# Side-chain replacements in a minibinder against a PA2169 family four-helix-bundle protein

The starting design was a 90-residue minibinder that laid its second and third helices against a largely helical surface of the PA2169 family four-helix-bundle protein from Neptunomonas phycophila.

Target sequence: MSMFGTHDSRLVNDMISVCHDGKAFYKDAAKEVNSPQLSALFTEMADIRASIEKDLQSTVSSMGEEPSESGTLIGKMRKTYTDVMSNLSDETDYRYVAQLEEAEDDALETFKESVEKLEDPLLTSRLSSHVDAIQLTHNRMRDLKHTMKDTRH

Starting design: MKEVLEAIKESEDLIAKTERLIKETDDPEFLRAYKGFLNGFKGMREIFKEIRDIIRREGSIAKYDEREAFSFFRGIKDAFNDVVEKAESQ

Predicted structure:
Amino acid sequence: MSMFGTHDSRLVNDMISVCHDGKAFYKDAAKEVNSPQLSALFTEMADIRASIEKDLQSTVSSMGEEPSESGTLIGKMRKTYTDVMSNLSDETDYRYVAQLEEAEDDALETFKESVEKLEDPLLTSRLSSHVDAIQLTHNRMRDLKHTMKDTRH
Amino acid sequence: MKEVLEAIKESEDLIAKTERLIKETDDPEFLRAYKGFLNGFKGMREIFKEIRDIIRREGSIAKYDEREAFSFFRGIKDAFNDVVEKAESQ
Repeated sequence: MSMFGTHDSRLVNDMISVCHDGKAFYKDAAKEVNSPQLSALFTEMADIRASIEKDLQSTVSSMGEEPSESGTLIGKMRKTYTDVMSNLSDETDYRYVAQLEEAEDDALETFKESVEKLEDPLLTSRLSSHVDAIQLTHNRMRDLKHTMKDTRH
Repeated sequence: MKEVLEAIKESEDLIAKTERLIKETDDPEFLRAYKGFLNGFKGMREIFKEIRDIIRREGSIAKYDEREAFSFFRGIKDAFNDVVEKAESQ
């Protein structure tokens, strides 16, 4: 048994949980937004999160640990909040983009912190590509939010 | 734990109030808003119940920040109260 297994699997499970949050949130947002372009983008983002989640789950299993299959309570609350607030507003699409951008901030922070704290250097090396992938989705949503904010006046 | 049990009770009270407003409201815009709030309060109630169960089982929710959870709930409540106030001023 690797001395890193229990410690590292907990960190990877944290990454799984935020991926699960993002997958669910993007899927629901894709159904709720008015813009077909946003719906297509959010579907793509959900697929990216699903792919990363599945790889991380396989990683935890290969460590002899039980992979997480659930998200976070904060993620559920964010989604519930966004659904309510989007229902009250003519700006449904912007409200989903803004909250998904915040969820991307949370995911990026979790990924960076978890990979930084990993003790197995082979695992660190393998999972760094997922940090890069989340960095890209984060940047995409940040830029989208800013573009949409500028065109609202 | 006390705050979580209070949030569950408050969610139940808000659900009941929202159900009454839905029955009493003719305006389609307010009706749509109240239906959204009803679903939101039901969702929050279930999430707080999960938090309660985690605390009972594990003694704490050290992995989660309770303050952030209450912030989302407060945001919904504030929006609800604003809508009710607008409805009462008409």

Binder residues Phe37, Met44, Ile47, Phe48 and Ile51 of helix 2, with Ala69, Phe72, Ile76 and Ala79 of helix 3, covered a mostly nonpolar strip running from target Leu73 to Leu88. Around this core, binder Arg32 hydrogen-bonded to target Asn87, and binder Glu50 formed a salt bridge with target Lys76. All structures and binding outcomes here were computed, and none was tested experimentally.

## Round 1: p.Gly40Lys

The helix 2 replacement p.Gly40Lys ranked far worse than the starting design. Gly40 had only grazed target Thr80 and Val84, and the lysine variant could not be placed reliably on the target. A long, charged side chain probably found no room where the helices approached so closely.

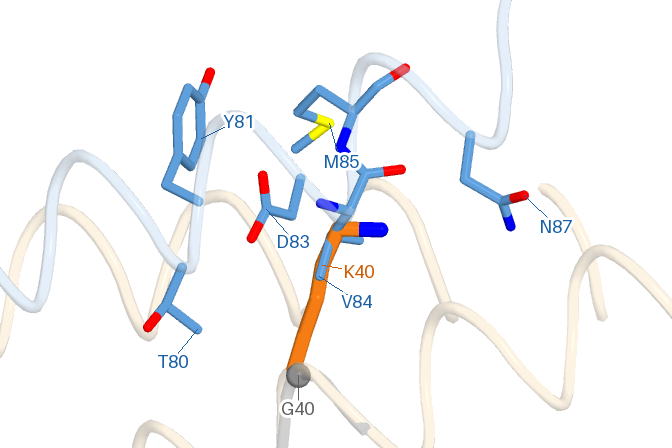
Binder p.Gly40Lys is overlaid on the earlier pose near target Thr80 and Val84, with the old residue gray, the new one orange and target residues blue. Throughout, dashed lines are the polar contacts of just the one model drawn; the text counts only contacts that most of the models share.

## Round 2: p.Ala33Phe

Predicted binding was essentially unchanged by p.Ala33Phe in helix 2, which was not kept. Ala33 had made slight contact with target Asn87 and Leu88, whereas phenylalanine rested against Leu88. The site seemed to accommodate a ring without rewarding the extra nonpolar contact.

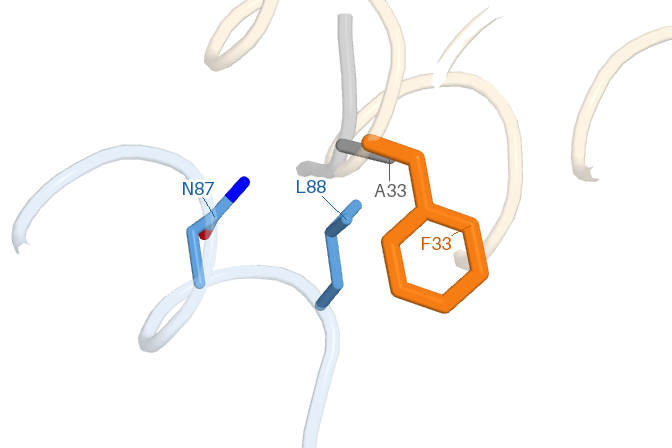
Binder p.Ala33Phe is shown beside target Asn87 and Leu88.

## Round 3: p.Glu50Arg

The charge reversal p.Glu50Arg in helix 2 was predicted to be deleterious and was discarded. Both side chains lay against target Leu73, but the salt bridge to target Lys76 gave way to neighboring positive charges, whose repulsion likely contributed to the loss. Binder Arg32 also lost its backbone hydrogen bond to target Asn87.

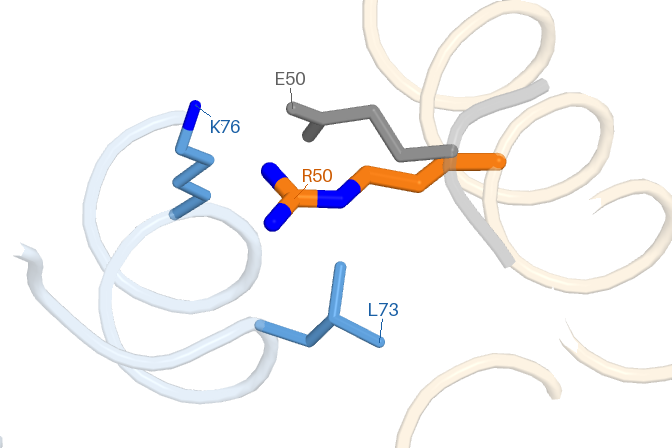
Binder p.Glu50Arg is shown with target Leu73 and Lys76.

## Round 4: p.Gly40Ala/p.Tyr64Gln

Predicted binding was greatly reduced by p.Gly40Ala/p.Tyr64Gln, in helices 2 and 3, so the starting design remained the running best. Ala40 met target Val84 more fully than glycine had, while Gln64 gave up the tyrosine's contact with target Thr72 and found no stable partner. Binder Arg32 again lost its backbone bond to target Asn87. Crowding at position 40, removal of the ring at 64, or both could have been responsible.

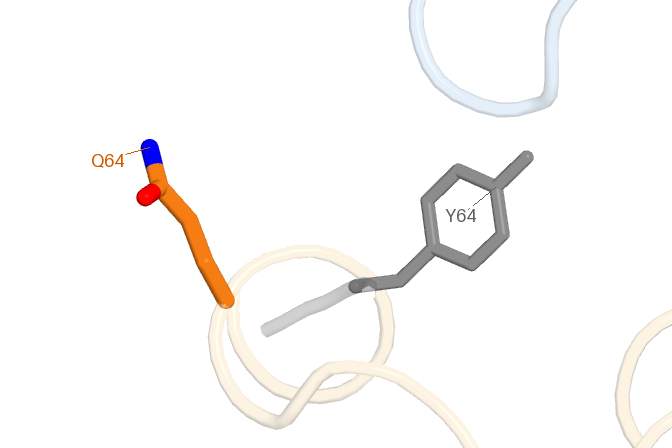
Binder p.Tyr64Gln is shown with the old binder overlaid on the new pose and no target residue near enough to draw.

## Round 5: p.Arg32Gln/p.Ile76Lys

The pair p.Arg32Gln/p.Ile76Lys ranked far worse and was dropped. Arg32 in helix 2 had hydrogen-bonded to target Asn87, and Ile76 in helix 3 had nestled against target Tyr81 and Val84. The variant had no dependable binding orientation. Burying a charge in the nonpolar strip was a plausible cause, although this round did not separate the replacements.

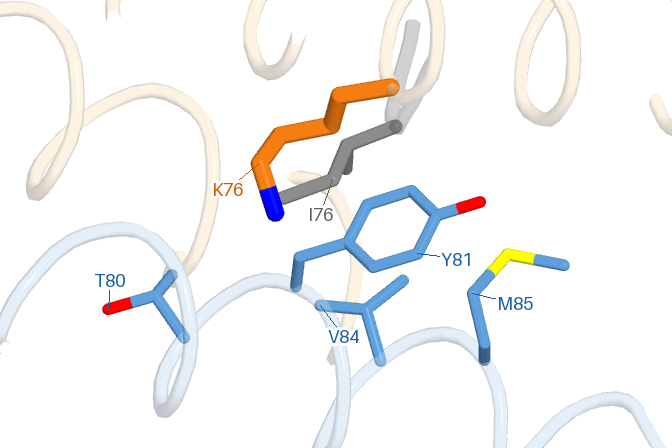
Binder p.Ile76Lys is shown with target Thr80, Tyr81, Val84 and Met85.

## Round 6: p.Tyr64Phe

In helix 3, p.Tyr64Phe was predicted to boost binding and gave a new running best. Tyrosine had contacted target Thr72, whereas phenylalanine lay against target Leu73 and Ile74. Binder Lys63 also gained contact with target Asp14. In this pose, removing the hydroxyl may have let the ring settle among more hydrophobic neighbors.

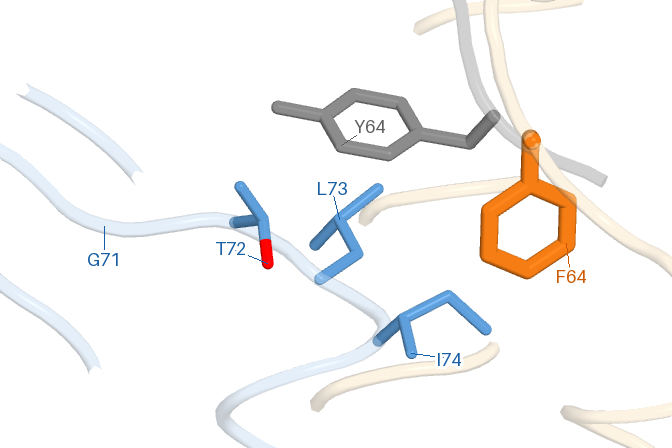
Binder p.Tyr64Phe is shown beside target Thr72, Leu73 and Ile74.

## Round 7: p.Asp65Pro

Predicted binding was improved by p.Asp65Pro, near the start of helix 3, and the replacement was carried forward. Aspartate had only brushed target Ile74, while proline sat against it. The nonpolar ring probably suited isoleucine better than a carboxylate did, and proline is often well tolerated in a helix's first turn.

Elsewhere, binder Glu29 gained a hydrogen bond to target Ser89, binder Arg32 traded its backbone-mediated bonds with target Asn87 for bonding to the Ser86 backbone, and binder Met44 left target Met77. Such distant changes suggested that the whole binder had shifted.

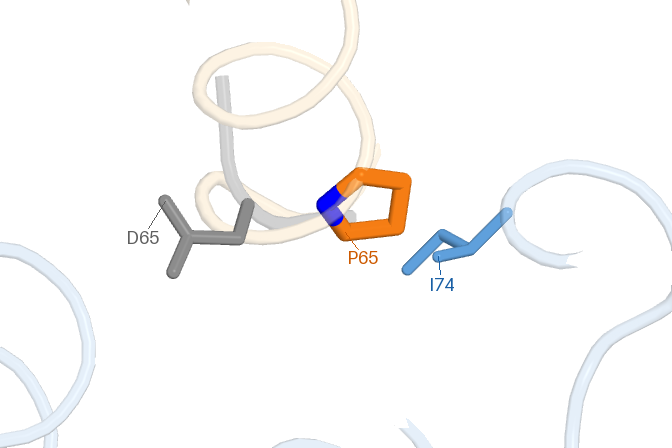
Binder p.Asp65Pro is shown at target Ile74, with the old binder overlaid on the new pose.

## Round 8: p.Glu50Gln/p.Arg67Thr

Together, p.Glu50Gln/p.Arg67Thr were predicted to diminish binding sharply, and neither was retained. In helix 2, Gln50 still touched target Leu73 but lacked the salt bridge to Lys76. In helix 3, Arg67 had lain against target Asp106, paired with Glu109 and hydrogen-bonded to Thr110, whereas threonine made no lasting contact. Binder Glu29 also lost target Ser89, and gains elsewhere did not compensate. Removing complementary charges on both helices may have explained the drop, but the share of each was unresolved.

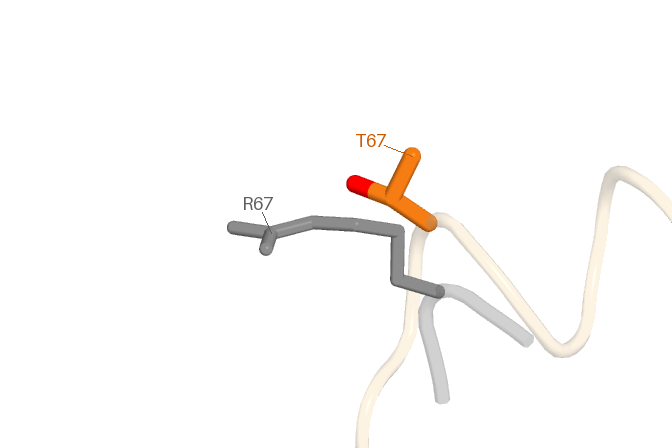
Binder p.Arg67Thr is shown with the old binder superposed on the new pose and no target residue within drawing range.

## Round 9: p.Phe64Tyr/p.Glu68Arg

The helix 3 pair p.Phe64Tyr/p.Glu68Arg ranked better, and this variant became the running best. Phe64 had by now come to lie against target Val18, Asp21 and Ile74. Tyrosine kept those neighbors, reached target Asp106 and hydrogen-bonded to Asp21, so its hydroxyl had a partner that it had lacked in the starting design.

Glu68 had sat near the like-charged target Asp106, whereas arginine formed a salt bridge with it and also contacted Ala103. Binder Ile51 lost target Leu73, and binder Arg67 its bond to target Thr110. Turning repulsion into attraction probably helped, although either replacement could have contributed.

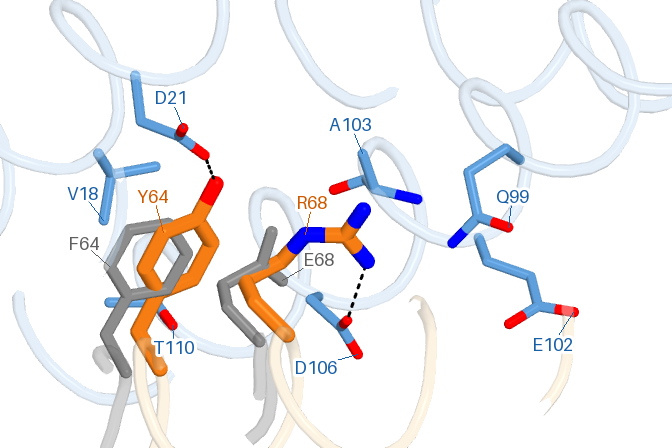
Binder p.Phe64Tyr/p.Glu68Arg is shown with target Val18, Asp21, Ala103 and Asp106.

## Round 10: p.Arg67Asn

The helix 3 replacement p.Arg67Asn was predicted to be neutral and was not adopted. Arginine had contacted target Asp106 and Glu109 and formed a salt bridge with Glu113, while asparagine only skimmed Asp106 and Glu109. A new salt bridge between binder Lys63 and target Glu109 may have offset the loss.

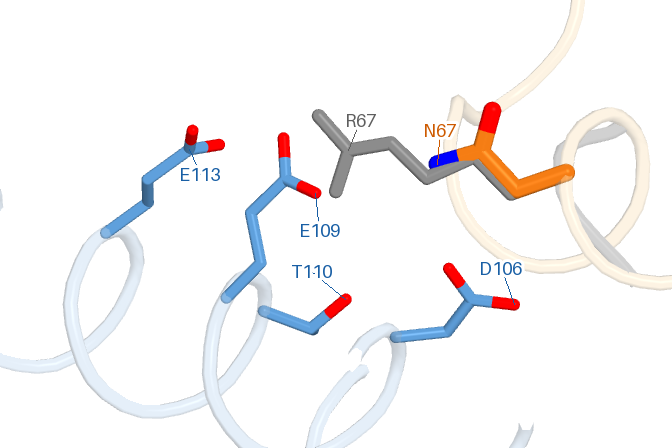
Binder p.Arg67Asn is shown near target Asp106, Glu109 and Glu113.

## Round 11: p.Ile61Val/p.Pro65Ile

With p.Ile61Val/p.Pro65Ile, predicted binding was about the same, and the running best stood. Binder loop residue 61 lost its marginal contact with target Leu73, while Ile65 in helix 3 met target Ile74 as proline had. This suggested that nonpolar contact at position 65 mattered more than proline's rigidity.

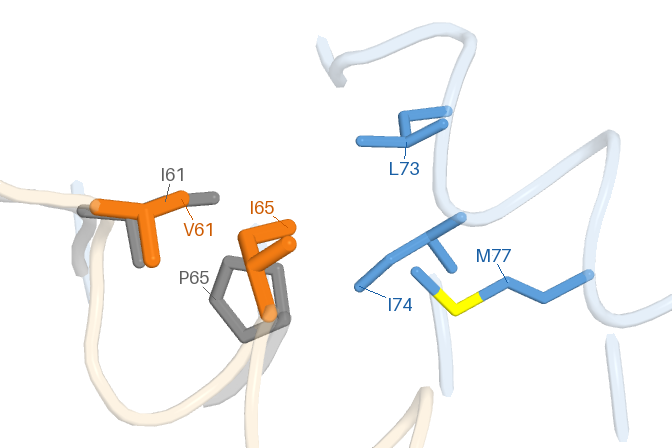
Binder p.Ile61Val/p.Pro65Ile is shown with target Leu73, Ile74 and Met77.

## Round 12: p.Ile76Lys

Made alone, p.Ile76Lys in helix 3 ranked far worse and was rejected. Lysine kept the isoleucine's contacts with target Tyr81 and Val84 and added Thr80, but gained no acidic partner. Among other shifts, binder Ser71 lost a hydrogen bond to target Gln99. The likely cost was stripping water from an unpaired charge, which might also have sufficed to explain round 5.

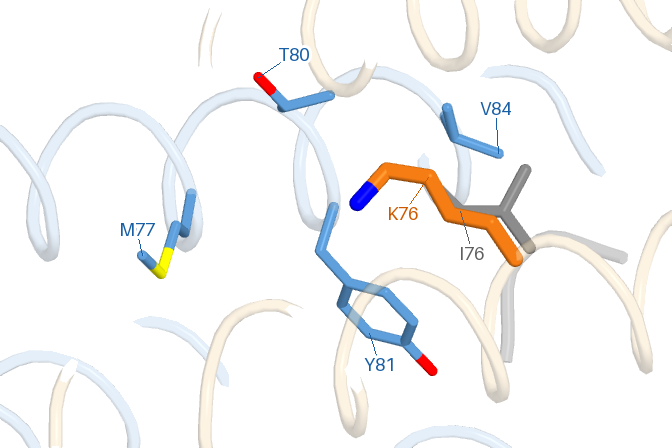
Binder p.Ile76Lys is shown among target Met77, Thr80, Tyr81 and Val84.

## Round 13: p.Ile61Tyr

The loop replacement p.Ile61Tyr ranked about level with the running best and was set aside. Tyrosine lay against target Leu73, which isoleucine had scarcely reached. Meanwhile, binder Pro65 lost contact with target Ile74, binder Arg68 gained it, and nearby salt bridges rearranged. The gains and losses may have cancelled.

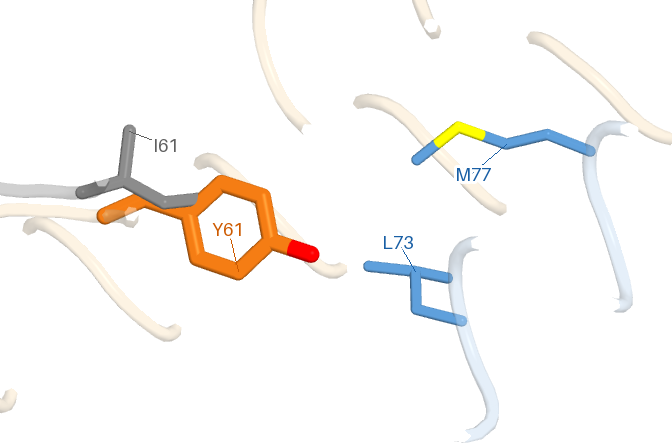
Binder p.Ile61Tyr is shown beside target Leu73 and Met77.

## Round 14: p.Glu29Ser

In helix 2, p.Glu29Ser left predicted binding unchanged and was not kept. Glutamate had hydrogen-bonded to Ser89 in a target loop while lying near the like-charged Asp90. Serine made only faint contact with Ser89, so relief from repulsion perhaps balanced the lost bond.

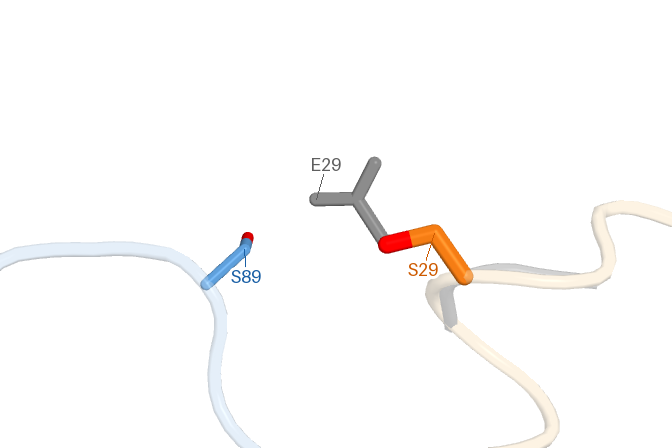
Binder p.Glu29Ser is shown with target Ser89.

## Round 15: p.Arg32Leu

A neutral effect was predicted for p.Arg32Leu in helix 2, and arginine was retained. Leucine could not reproduce the arginine's side-chain hydrogen bond to target Asn87, but it stayed against that residue and bonded to it through the backbone. A positive charge therefore appeared dispensable here.

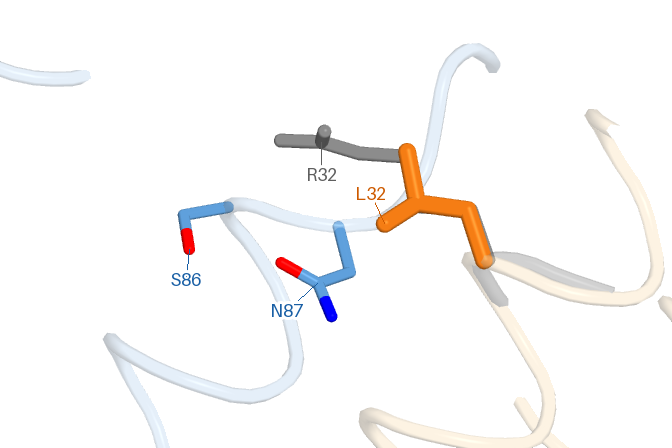
Binder p.Arg32Leu is shown next to target Ser86 and Asn87.

## Round 16: p.Gly36Ala/p.Arg67Lys

The combination p.Gly36Ala/p.Arg67Lys ranked about the same and was not carried forward. In helix 2, Gly36 had lightly touched target Val84 and Asn87, and alanine rested on Asn87. In helix 3, Lys67 stayed against target Asp106 and paired with Glu109 instead of Glu113. The acidic patch seemed to offer interchangeable partners to a flexible basic side chain.

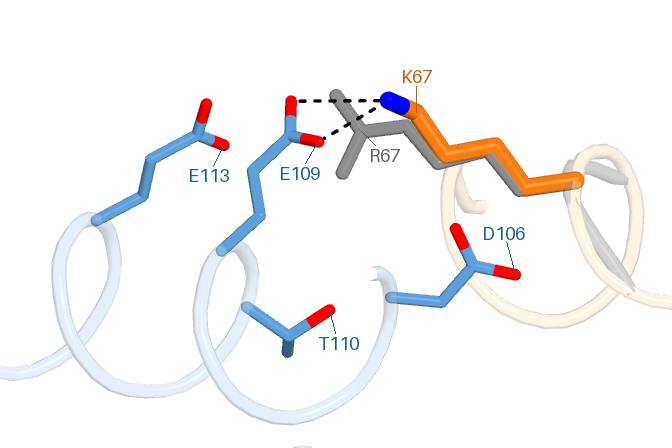
Binder p.Arg67Lys is shown with target Asp106, Glu109 and Glu113.

## Round 17: p.Gly40His/p.Ile76Tyr

The pair p.Gly40His/p.Ile76Tyr, in helices 2 and 3, was predicted to be strongly deleterious and was discarded. Gly40 had lain just within reach of target Thr80 and Val84, and Ile76 against Tyr81 and Val84. No trustworthy placement emerged for the variant. Rings converging on Val84 probably overfilled the space, although neither replacement could be singled out.

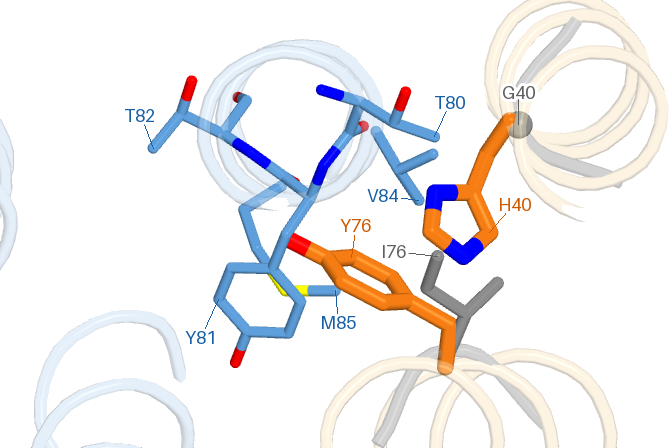
Binder p.Gly40His/p.Ile76Tyr is overlaid on the earlier pose near target Thr80, Tyr81 and Val84.

## Round 18: p.Arg68Lys

Predicted binding was reduced by p.Arg68Lys in helix 3, so arginine stayed. Lysine preserved the salt bridge to target Asp106 but lost the close fit against Ala103 and Asp106. Binder Tyr64 also lost its hydrogen bond to target Asp21 and its contact with Asp106, and binder Arg67 its salt bridge to target Glu113. Charge alone seemed insufficient, and arginine's broad guanidinium group may have helped seat the neighboring residues.

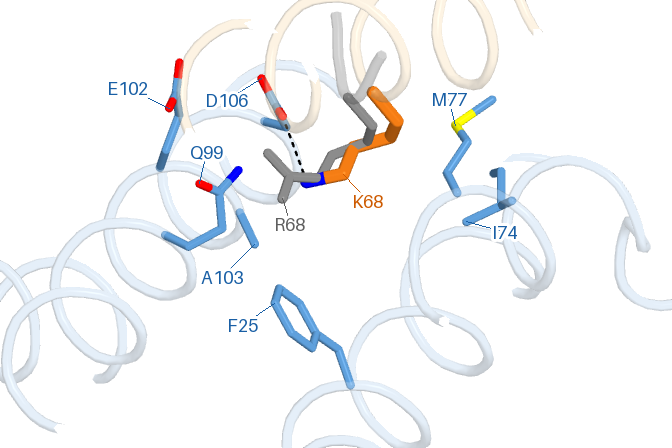
Binder p.Arg68Lys is shown with target Ile74, Glu102, Ala103 and Asp106.

## The final design: p.Asp65Pro/p.Glu68Arg

The best design overall came from round 9. It ranked far better than the start, and its interface was predicted with confidence. Because position 64 had returned to tyrosine, it differed from the start only by p.Asp65Pro/p.Glu68Arg.

Final design: MKEVLEAIKESEDLIAKTERLIKETDDPEFLRAYKGFLNGFKGMREIFKEIRDIIRREGSIAKYPERRAFSFFRGIKDAFNDVVEKAESQ

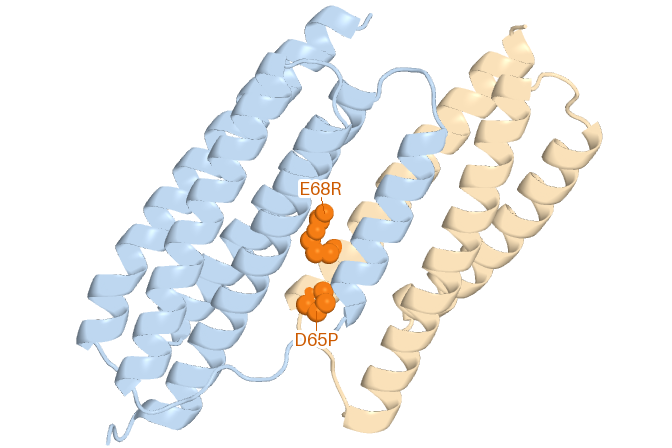
The final complex is shown with the target pale blue, the binder pale orange and the side chains that differ from the start as orange spheres.

## What the target wants from a binder

The predictions favored a nonpolar core over the target strip from Leu73 to Leu88, supplied by binder Phe37, Met44, Ile47, Ala69, Phe72 and Ile76, although only Ile76 among these was varied. Proline or isoleucine at binder position 65 extended that cover to target Ile74. An aromatic ring appeared to suit position 64, with tyrosine fitting once it could reach target Asp21.

Beside the core, the predictions favored complementary charges: arginine at binder position 68 against target Asp106, and glutamate at 50 against target Lys76. Binder positions 29, 32, 33, 36 and 61 tolerated the replacements tried. Position 67 accepted asparagine or lysine, while threonine was seen only in an unfavorable pair.

The changes predicted to be worth avoiding were lysine at binder position 76, a positive charge facing target Lys76, and lysine in place of Arg68. Position 40 appeared best left as glycine, since every variant with a side chain there ranked far worse, although only lysine was tested alone.